User: The target is the ASCH domain-containing protein from Candidatus Hydrothermota bacterium.
Target sequence: MKFMILNFSPEFLQKILDGSKRITLRKGIRKIKAGPCILKADGVELRALIERADYLRFSELGKEHVKYEGLDSIEELRGLLKRFYPGIEGKSWITAIYFKLEKEVKDGNSETIQRRPR
Starting binder, a 73-residue minibinder: QLRAIQRHLLRVVRLAAPKDGRHWEDVEADFDRDGKLKAVTWYFEDGSITTRDAAELARISKALADFNVRRAQ

Here is the predicted structure of the unmutated complex.
Amino acid sequence: MKFMILNFSPEFLQKILDGSKRITLRKGIRKIKAGPCILKADGVELRALIERADYLRFSELGKEHVKYEGLDSIEELRGLLKRFYPGIEGKSWITAIYFKLEKEVKDGNSETIQRRPR
Amino acid sequence: QLRAIQRHLLRVVRLAAPKDGRHWEDVEADFDRDGKLKAVTWYFEDGSITTRDAAELARISKALADFNVRRAQ
């Protein structure tokens, strides 16, 4: 059984917590499997689920990836990636990893959406 | 059982970094059906390292147990 731990710059913690960042874009081809994982940012460990991983070239990033990063434009997204990977080129491979957080059950009654109240 | 392993993996994988101390972007821990660690892969910006060495895996597994004892208090 495989378990992934994904490491993030501290700047992303709040966006991960509020749900506006639901993707991470890693340079290269990484053999990422869907399933339970841990997200680590700024010393905080969060239980999450990897939903899927896609492979695409840097030049193929588009509106979906911008939305899932919680950004406003493709230029912002490209700039973000160039900051972490300065040598990245249009033909460079990217692994796009989609994730969602698991909520802690202990404090979640008011935030837990029951399917239907009776 | 698996959930307890996941929680403690994060805390100890930080302690059992690659021997060169390089900052990793992702870690994959691979366990057998008995919960025994059989491989660890660290991903960096420029490549990856995988260990399946029994001595290295035993050291990483021991660090997991030691960490759990200290944190369970």
């Amino acid at each position: 059984m495989k378990f992934m731990i994904l490491n993030f710059s501290p700047e992303f913690l709040q966006k991960i917590l509020d749900g506006s960042k639901r993707i991470t874009l890693r340079k290269g081809i990484r053999k990422i499997k869907a399933g339970p994982c841990i997200l680590k940012a700024d010393g905080v460990e969060l239980r999450a689920l990897i939903e899927r991983a896609d492979y695409l070239r840097f030049s193929e990033l588009g509106k979906e990836h911008v939305k899932y990063e919680g950004l406003d434009s493709i230029e912002e997204l490209r700039g973000l990636l160039k900051r972490f990977y300065p040598g990245i080129e249009g033909k460079s491979w990217i692994t796009a990893i989609y994730f969602k957080l698991e909520k802690e059950v202990k404090d979640g009654n008011s935030e837990t959406i029951q399917r239907r109240p009776r | 059982q698996l959930r307890a392993i996941q929680r403690h993996l994060l805390r100890v994988v930080r302690l059992a970094a690659p021997k060169d101390g390089r900052h990793w972007e992702d870690v994959e821990a691979d366990f057998d059906r008995d919960g025994k660690l059989k491989a660890v892969t660290w991903y960096f910006e420029d490549g990856s390292i995988t260990t399946r060495d029994a001595a290295e895996l035993a050291r990483i597994s021991k660090a997991l147990a030691d960490f759990n004892v200290r944190r369970a208090q």

Model: Structures and effects here are all computed: each effect is read from a model's score for the predicted interface, and no experiment has confirmed any of them.

User: The first mutant carries Ala29Leu, in the middle of the binder's strand 1, and Glu45Asp, in a loop. Ala29 shares a backbone-backbone hydrogen bond with the target's Phe3, and Glu45 packs against the target's Tyr85. What happens?

Model: The pair is predicted to be beneficial, so both swaps carry forward. Leu29 keeps the backbone pairing and adds side-chain packing on the target's Phe3, while Asp45 still packs on Tyr85. A larger greasy side chain beside an aromatic ring probably helps, though the two swaps aren't separated. Some packing elsewhere is lost, including that of the binder's Phe31 on the target's Phe3.

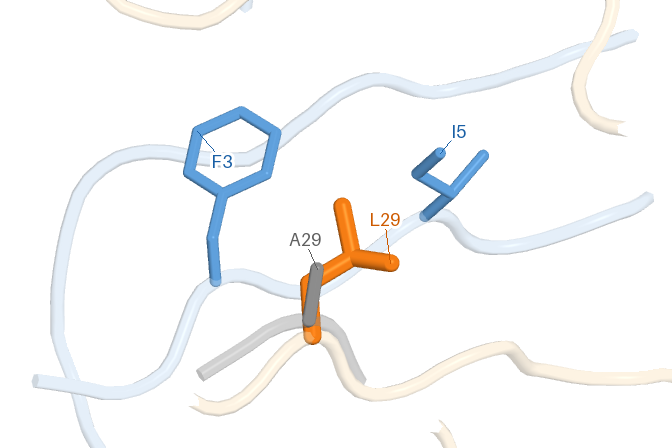
Ala29Leu near the target's Phe3 and Ile5, with the old side chain in gray, the new one in orange and the target's residues in blue. Only one of the repeated predictions is pictured each time, with dashes for its possible hydrogen bonds; the text counts only contacts that most of the models share.

User: Now take Gln6Leu in helix 1 with Asp30Tyr in strand 1. Gln6 has no steady contact in the incumbent, and Asp30 packs on the target's Lys2.

Model: Predicted binding is far weaker, and the incumbent stays. Leu6 does find packing, on the target's Ile38 and Glu45, and Tyr30 still lies against Lys2, but the whole binder shifts its pose. Tyr30 gives up a negative charge next to a lysine, which may contribute. The contacts don't show which swap is to blame.

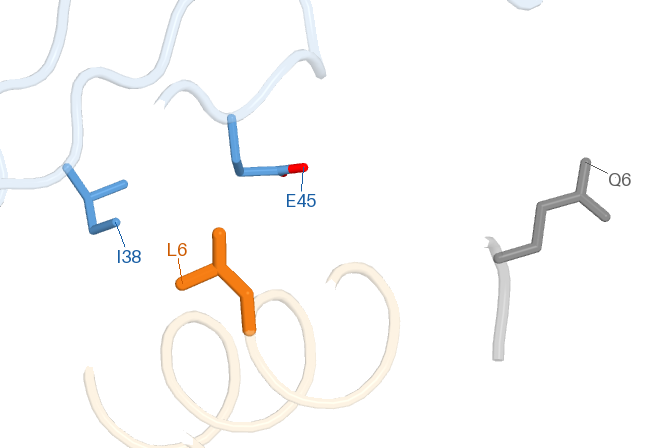
Gln6Leu near the target's Ile38 and Glu45, with the old binder laid onto the new pose.

User: What about four swaps: Glu28Met and Asp30Glu in strand 1, Phe44Gln in strand 2, and Val69Leu in a loop?

Model: This mutant is inferior by the score, so the incumbent holds. Glu28 packs on the target's Lys2 and Met4 and forms a salt bridge with Lys2; Met28 keeps the packing only. Glu30 still packs on Lys2. Position 44 loses its backbone hydrogen bond to the target's Arg30, and position 69 has no steady contact either way. The lost charge pairing at Lys2 is a plausible cause, but not an isolated one.

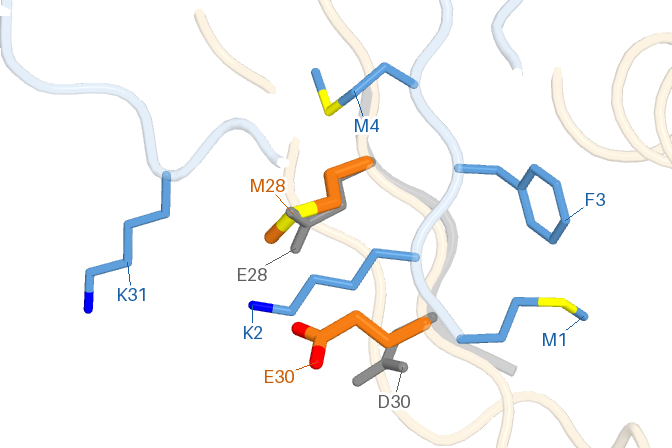
Glu28Met and Asp30Glu near the target's Met1, Lys2, Phe3, Met4 and Lys31.

User: Suppose the incumbent takes Val12Ile in helix 1, Leu29Phe and Asp30Asn in strand 1, and Tyr43Phe in strand 2.

Model: The set is predicted to be neutral, and the incumbent is kept. Phe29 retains the backbone pairing with the target's Phe3 but loses the side-chain packing there. Asn30 still packs on Lys2, Phe43 still packs on Arg30, and residue 12 touches nothing steadily. New packing, such as the binder's Phe31 on the target's Met1, may offset the loss.

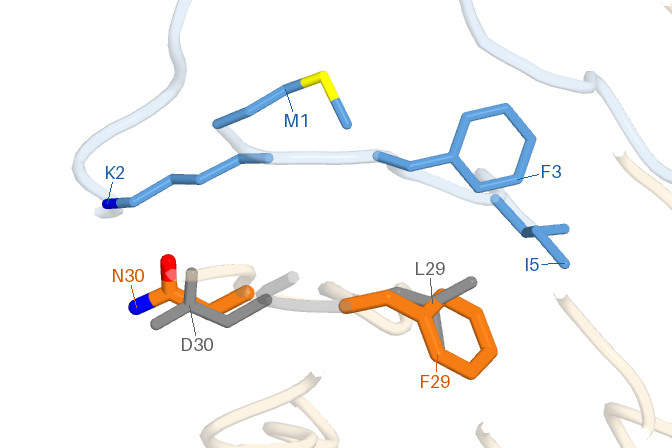
Leu29Phe and Asp30Asn near the target's Met1, Lys2, Phe3 and Ile5.

User: Strand 1 again, with Asp26Asn, Val27Ala and Phe31Leu, plus Phe44Ile in strand 2. Asp26 makes salt bridges with the target's Arg26 and Arg30.

Model: That combination is computed to be highly unfavorable, leaving the incumbent in place. Asn26 keeps its packing on the target's Leu6 and a hydrogen bond to Arg30, but both salt bridges go. Ala27 and Leu31 hold their backbone pairings with Ile5 and Met1, while Ile44 loses the backbone hydrogen bond to Arg30. The pose also shifts. Removing a negative charge that faces two arginines likely hurts, though four swaps share the result.

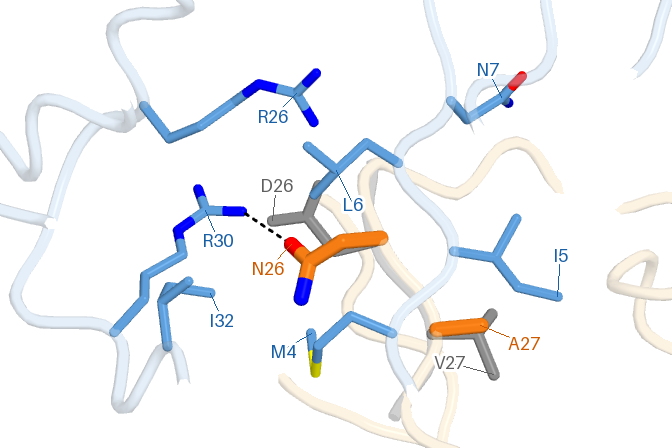
Asp26Asn and Val27Ala near the target's Met4, Ile5, Leu6, Asn7, Arg26, Arg30 and Ile32.

User: A smaller change, then: Glu28Asp and Leu29Arg, neighbors in strand 1.

Model: By the score, this mutant is far inferior, and the incumbent stands. The model can't place it reliably on the target, so its new contacts can't be read. At stake are Glu28's salt bridge with the target's Lys2 and Leu29's packing on Phe3. Arginine is a poor replacement for a greasy residue against Phe3, which may be part of the answer; Asp28 keeps its charge but is shorter.

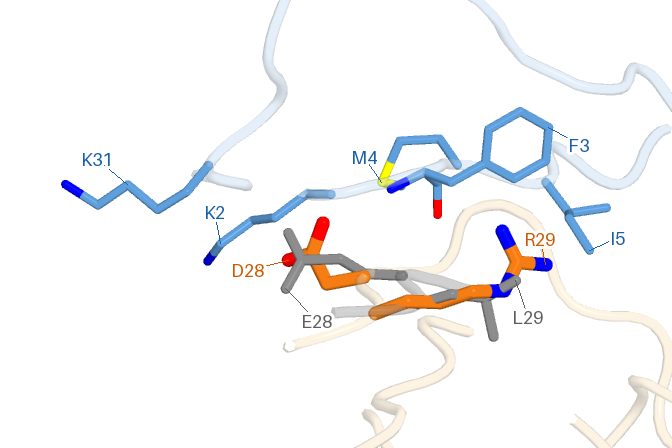
Glu28Asp and Leu29Arg near the target's Lys2, Phe3, Met4, Ile5 and Lys31, with the mutant laid onto the incumbent's pose.

User: How does the incumbent respond to His8Leu in helix 1, Asp26Arg and Glu28Thr in strand 1, and Ser61Asp in a loop?

Model: Predicted binding drops by a large margin, so nothing is carried forward. Again there is no dependable placement to inspect. Residues 8 and 61 have no steady contacts in the incumbent, whereas Asp26 and Glu28 both form salt bridges. Arg26 would put positive charge where the target already presents Arg26 and Arg30, and repulsion is a reasonable inference.

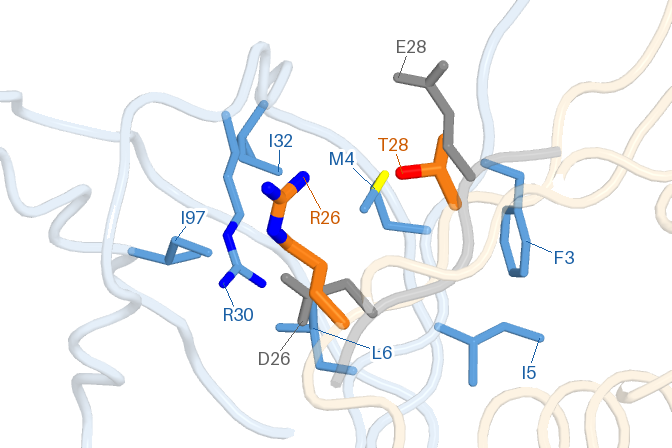
Asp26Arg and Glu28Thr near the target's Phe3, Met4, Ile5, Leu6, Arg30, Ile32 and Ile97, with the mutant laid onto the incumbent's pose.

User: Could an aromatic residue work there? The mutant has Asp26Trp, with Phe67Ser in a loop. Phe67 packs on the target's Glu45.

Model: The pair is predicted to be strongly deleterious, and the incumbent remains. Trp26 packs broadly, on the target's Leu6, Arg26, Arg30 and Ile32, but has no charge for a salt bridge. Ser67 loses contact with Glu45, and the binder's Glu28 and Tyr43 lose packing on Lys2 and Arg30. More surface at position 26 apparently doesn't make up for these losses, although Phe67Ser may share the blame.

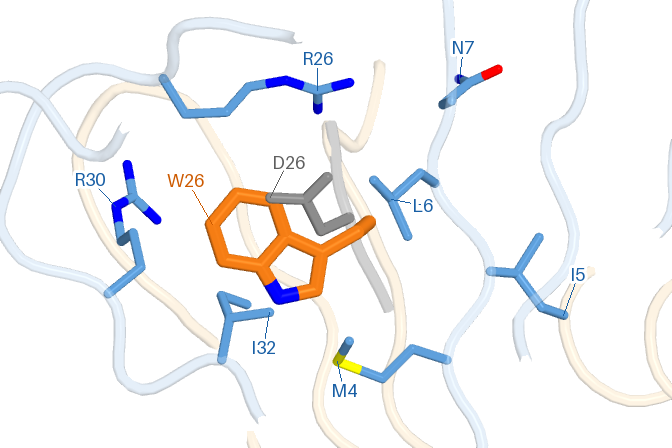
Asp26Trp near the target's Met4, Ile5, Leu6, Asn7, Arg26, Arg30 and Ile32.

User: Gln6Leu returns, this time with Arg52Tyr in strand 3 and with Asp30 left alone.

Model: This mutant is superior by a wide margin and becomes the incumbent, with Leu6 and Tyr52. Leu6 packs on the target's Ile38, where Gln6 had no steady contact; matching greasy surfaces is the likely benefit. Tyr52 touches nothing steadily, so its share is unknown. Since Leu6 is tolerated here, Asp30Tyr becomes the likelier culprit in the earlier pairing.

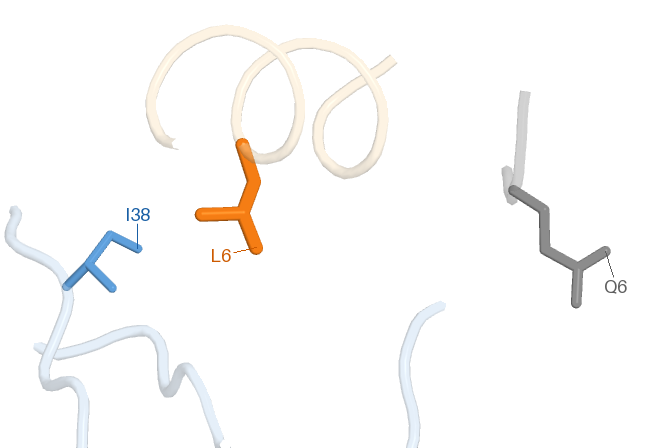
Gln6Leu near the target's Ile38, with the old binder laid onto the new pose.

User: On that new incumbent, try Arg7Ser in helix 1, Asp30Asn in strand 1, Asp34Arg in a loop and Val40Ile in strand 2.

Model: The four together are computed to be favorable, and all carry forward. Asn30 still packs on the target's Lys2 but gives up Asp30's salt bridge, and Glu28's salt bridge with Lys2 disappears too. The other three positions have no steady contact before or after. Leu6 gains packing on Glu45 and Leu10 on Lys40, yet the contacts don't clearly explain the improvement.

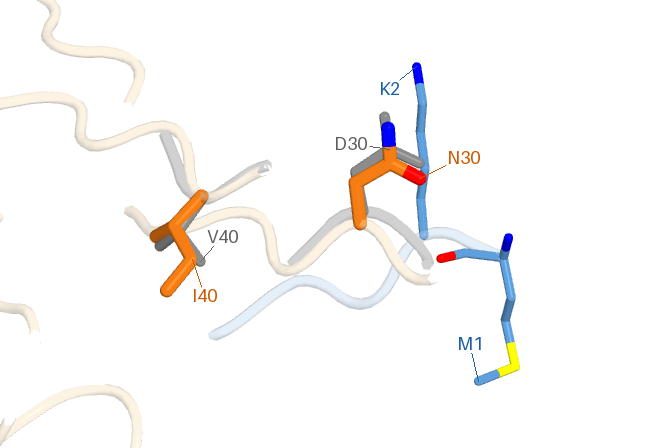
Asp30Asn and Val40Ile, with the target's Met1 and Lys2 drawn.

User: Now the start of strand 1: His23Tyr, Trp24Met and Glu25Ala, with Phe44Tyr in strand 2.

Model: Predicted binding is much weaker, and the incumbent stays. Trp24 packs on the target's Ile5 and Asn7; Met24 packs on Asn7 and Phe8 instead and loses a backbone hydrogen bond to Asn7. Glu25 gives up its salt bridge with Arg30 and its hydrogen bond and packing at Tyr85, because alanine has neither the charge nor the reach. Tyr23 and Tyr44 make no steady contact. Losing Glu25 is a credible cause, but Trp24 changes alongside it.

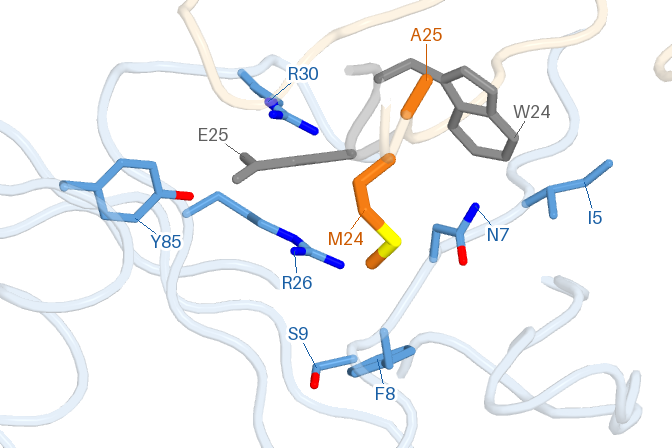
Trp24Met and Glu25Ala near the target's Ile5, Asn7, Phe8, Ser9, Arg26, Arg30 and Tyr85.

User: And Leu10Glu in helix 1, Glu25Leu and Glu28Asp in strand 1, and Ser61Asp in a loop?

Model: The result is far inferior by the score; the incumbent is unchanged. The predicted placement is too uncertain to read. In the incumbent, Leu10 packs on the target's Lys40 and Glu45, and Glu25 pairs with Arg30. Leu25 can't supply that charge, and Glu10 would sit near the target's Glu45, so either could plausibly hurt.

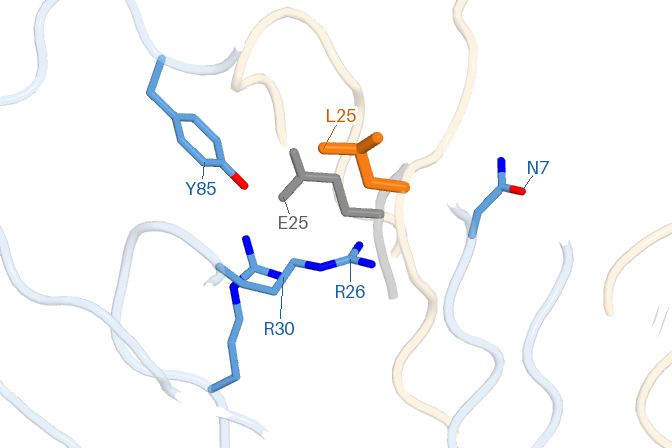
Glu25Leu near the target's Asn7, Arg26, Arg30 and Tyr85.

User: What if Asp26 becomes isoleucine, with Asp45Arg in the loop?

Model: Asp26Ile with Asp45Arg is predicted to be heavily deleterious, so the incumbent holds. Ile26 packs on the target's Leu6 and Arg30 but can't form Asp26's salt bridges with Arg26 and Arg30. Arg45 actually gains packing, on Phe84 and Tyr85. The missing negative charge at position 26 again fits the outcome, though Arg45 also adds positive charge.

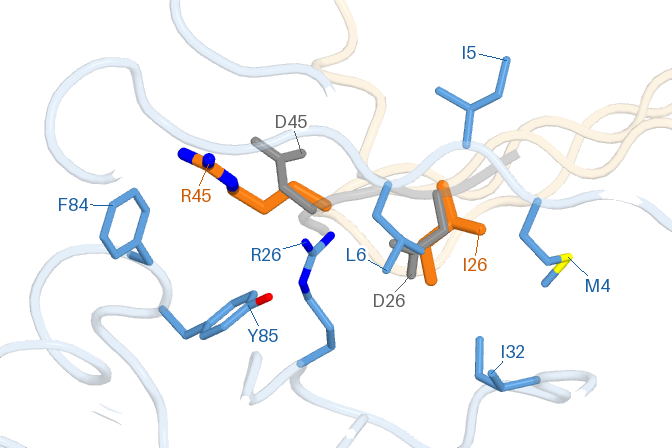
Asp26Ile and Asp45Arg near the target's Met4, Ile5, Leu6, Arg26, Ile32, Phe84 and Tyr85.

User: Consider Glu28Leu and Asn30Arg, both in strand 1 and both close to the target's Lys2.

Model: They are computed to be very unfavorable together, and the incumbent survives. Leu28 keeps its packing on Lys2 and Met4, but Arg30 only grazes Met1 and Lys2. The pose shifts, and Trp24 loses its packing on Ile5 and its backbone hydrogen bond to Asn7. Arginine facing a lysine probably repels it, while Leu28 removes a nearby negative charge.

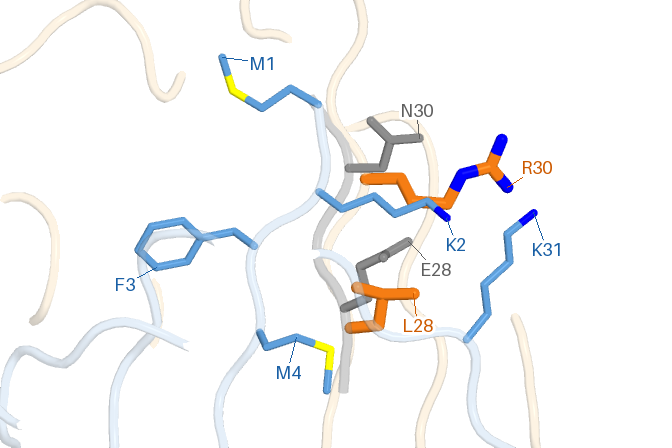
Glu28Leu and Asn30Arg near the target's Met1, Lys2, Phe3, Met4 and Lys31.

User: Two residues that pack on the target's Phe3 change at once: Leu9Tyr in helix 1 and Leu29Phe in strand 1.

Model: Predicted binding is weaker, and the incumbent is retained. Tyr9 loses steady contact with Phe3. Phe29 keeps both its backbone pairing and its packing there, and adds packing on Ile5. The loss at position 9 is therefore the more likely problem, perhaps because tyrosine is bulkier and more polar than leucine.

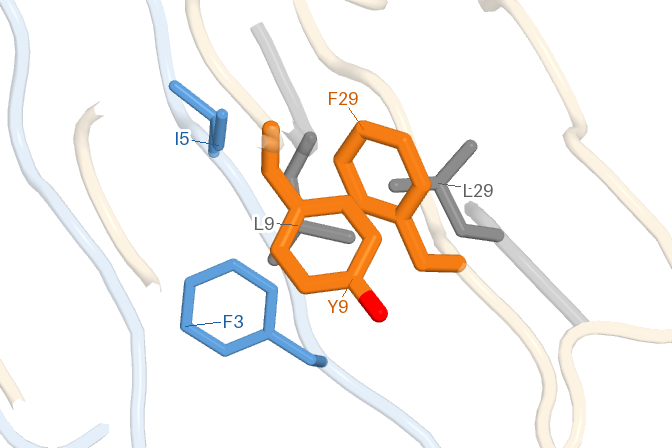
Leu9Tyr and Leu29Phe near the target's Phe3 and Ile5.

User: Does a gentler swap at position 9 fare differently? This mutant has Leu9Ile, Val27Ala and Phe31His, plus Tyr43Phe in strand 2.

Model: It is inferior by a large margin, so the incumbent stays. Ile9 only brushes the target's Phe3. Ala27 keeps its backbone pairing with Ile5 but loses side-chain packing there, as expected for a smaller residue. His31 still pairs with and packs on Met1, and Phe43 still packs on Arg30. Weaker greasy contact is a fair inference, but the blame can't be divided.

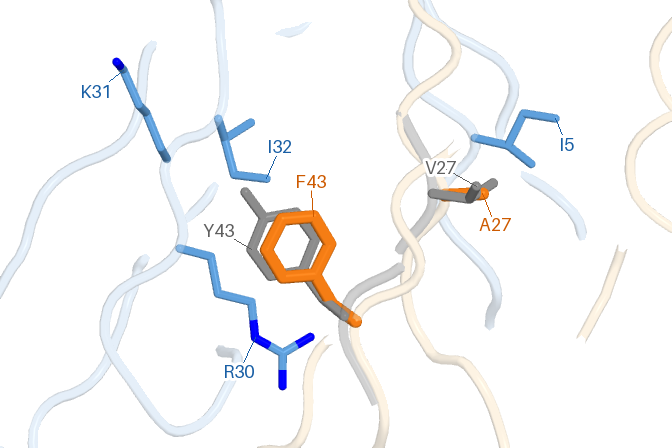
Val27Ala and Tyr43Phe near the target's Ile5, Arg30, Lys31 and Ile32.

User: What about acids at two greasy positions, Leu2Glu in helix 1 and Leu29Asp in strand 1?

Model: The mutant is predicted to be severely deleterious, and the incumbent is kept. No trustworthy pose emerges. Leu2 barely meets the target's Arg47 to begin with, while Leu29 packs on Phe3. A charged aspartate is a poor partner for that ring, which makes Leu29Asp the likelier cause.

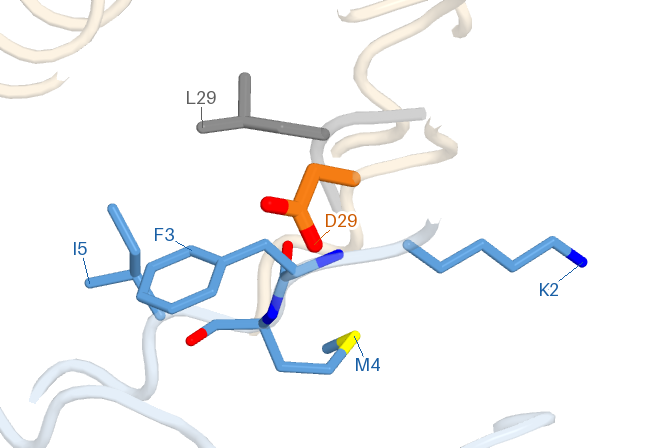
Leu29Asp near the target's Lys2, Phe3, Met4 and Ile5, with the mutant laid onto the incumbent's pose.

User: Which design stands at the end?

Model: The overall best is the incumbent that gained Ser7, Asn30, Arg34 and Ile40, on top of Leu29, Asp45, Leu6 and Tyr52. It is far superior to the starting design by the score.
Final binder: QLRAILSHLLRVVRLAAPKDGRHWEDVELNFDRRGKLKAITWYFDDGSITTYDAAELARISKALADFNVRRAQ

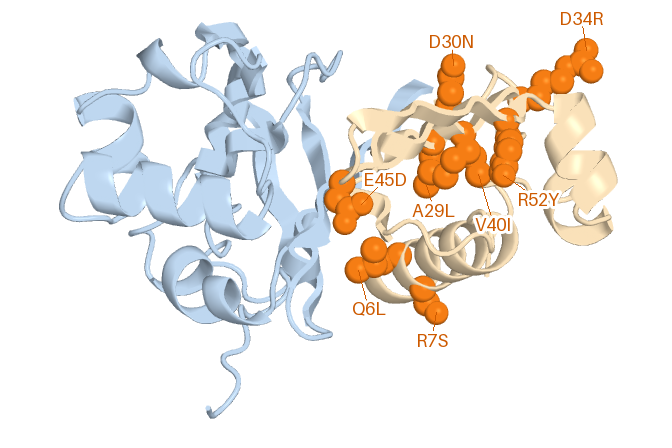
The whole complex, with the target in pale blue, the binder in pale orange and the side chains that differ from the start as orange spheres.

User: So what does this target want from a binder?

Model: The predictions favor a strand, binder residues 24 to 31, paired along the target's Met1 to Asn7, with helix 1 packing beside it.

Greasy side chains suit the helix: Leu6 against Ile38, Leu9 against Phe3, and Leu10 against Lys40 and Glu45. In the strand, Trp24, Val27 and Phe31 pack on the target, and every mutant that changes one of them scores far worse, always with other swaps present. Position 29 favors leucine; phenylalanine is neutral in one set and part of a weaker one in another, while arginine and aspartate appear only in large losses.

Acids suit the positions facing the target's basic residues. Asp26 answers Arg26 and Arg30, and Asn, Arg, Trp and Ile there all belong to far weaker mutants. Glu25 answers Arg30 and also meets Tyr85; Ala and Leu do no better. Glu28 looks worth keeping beside Lys2 and Met4, since no mutant that replaces it improves, though none tests it alone. Position 30 is more forgiving: asparagine fits a neutral set and a favorable one, so a negative charge isn't essential there, but tyrosine and arginine come with large losses.

The main things to avoid are added positive charge facing Lys2, Arg26 or Arg30, charged residues against Phe3, and trading Asp26's charge for bulk. Most of these swaps were modelled in groups, so each lesson is a well-supported guess about one residue, not an isolated effect.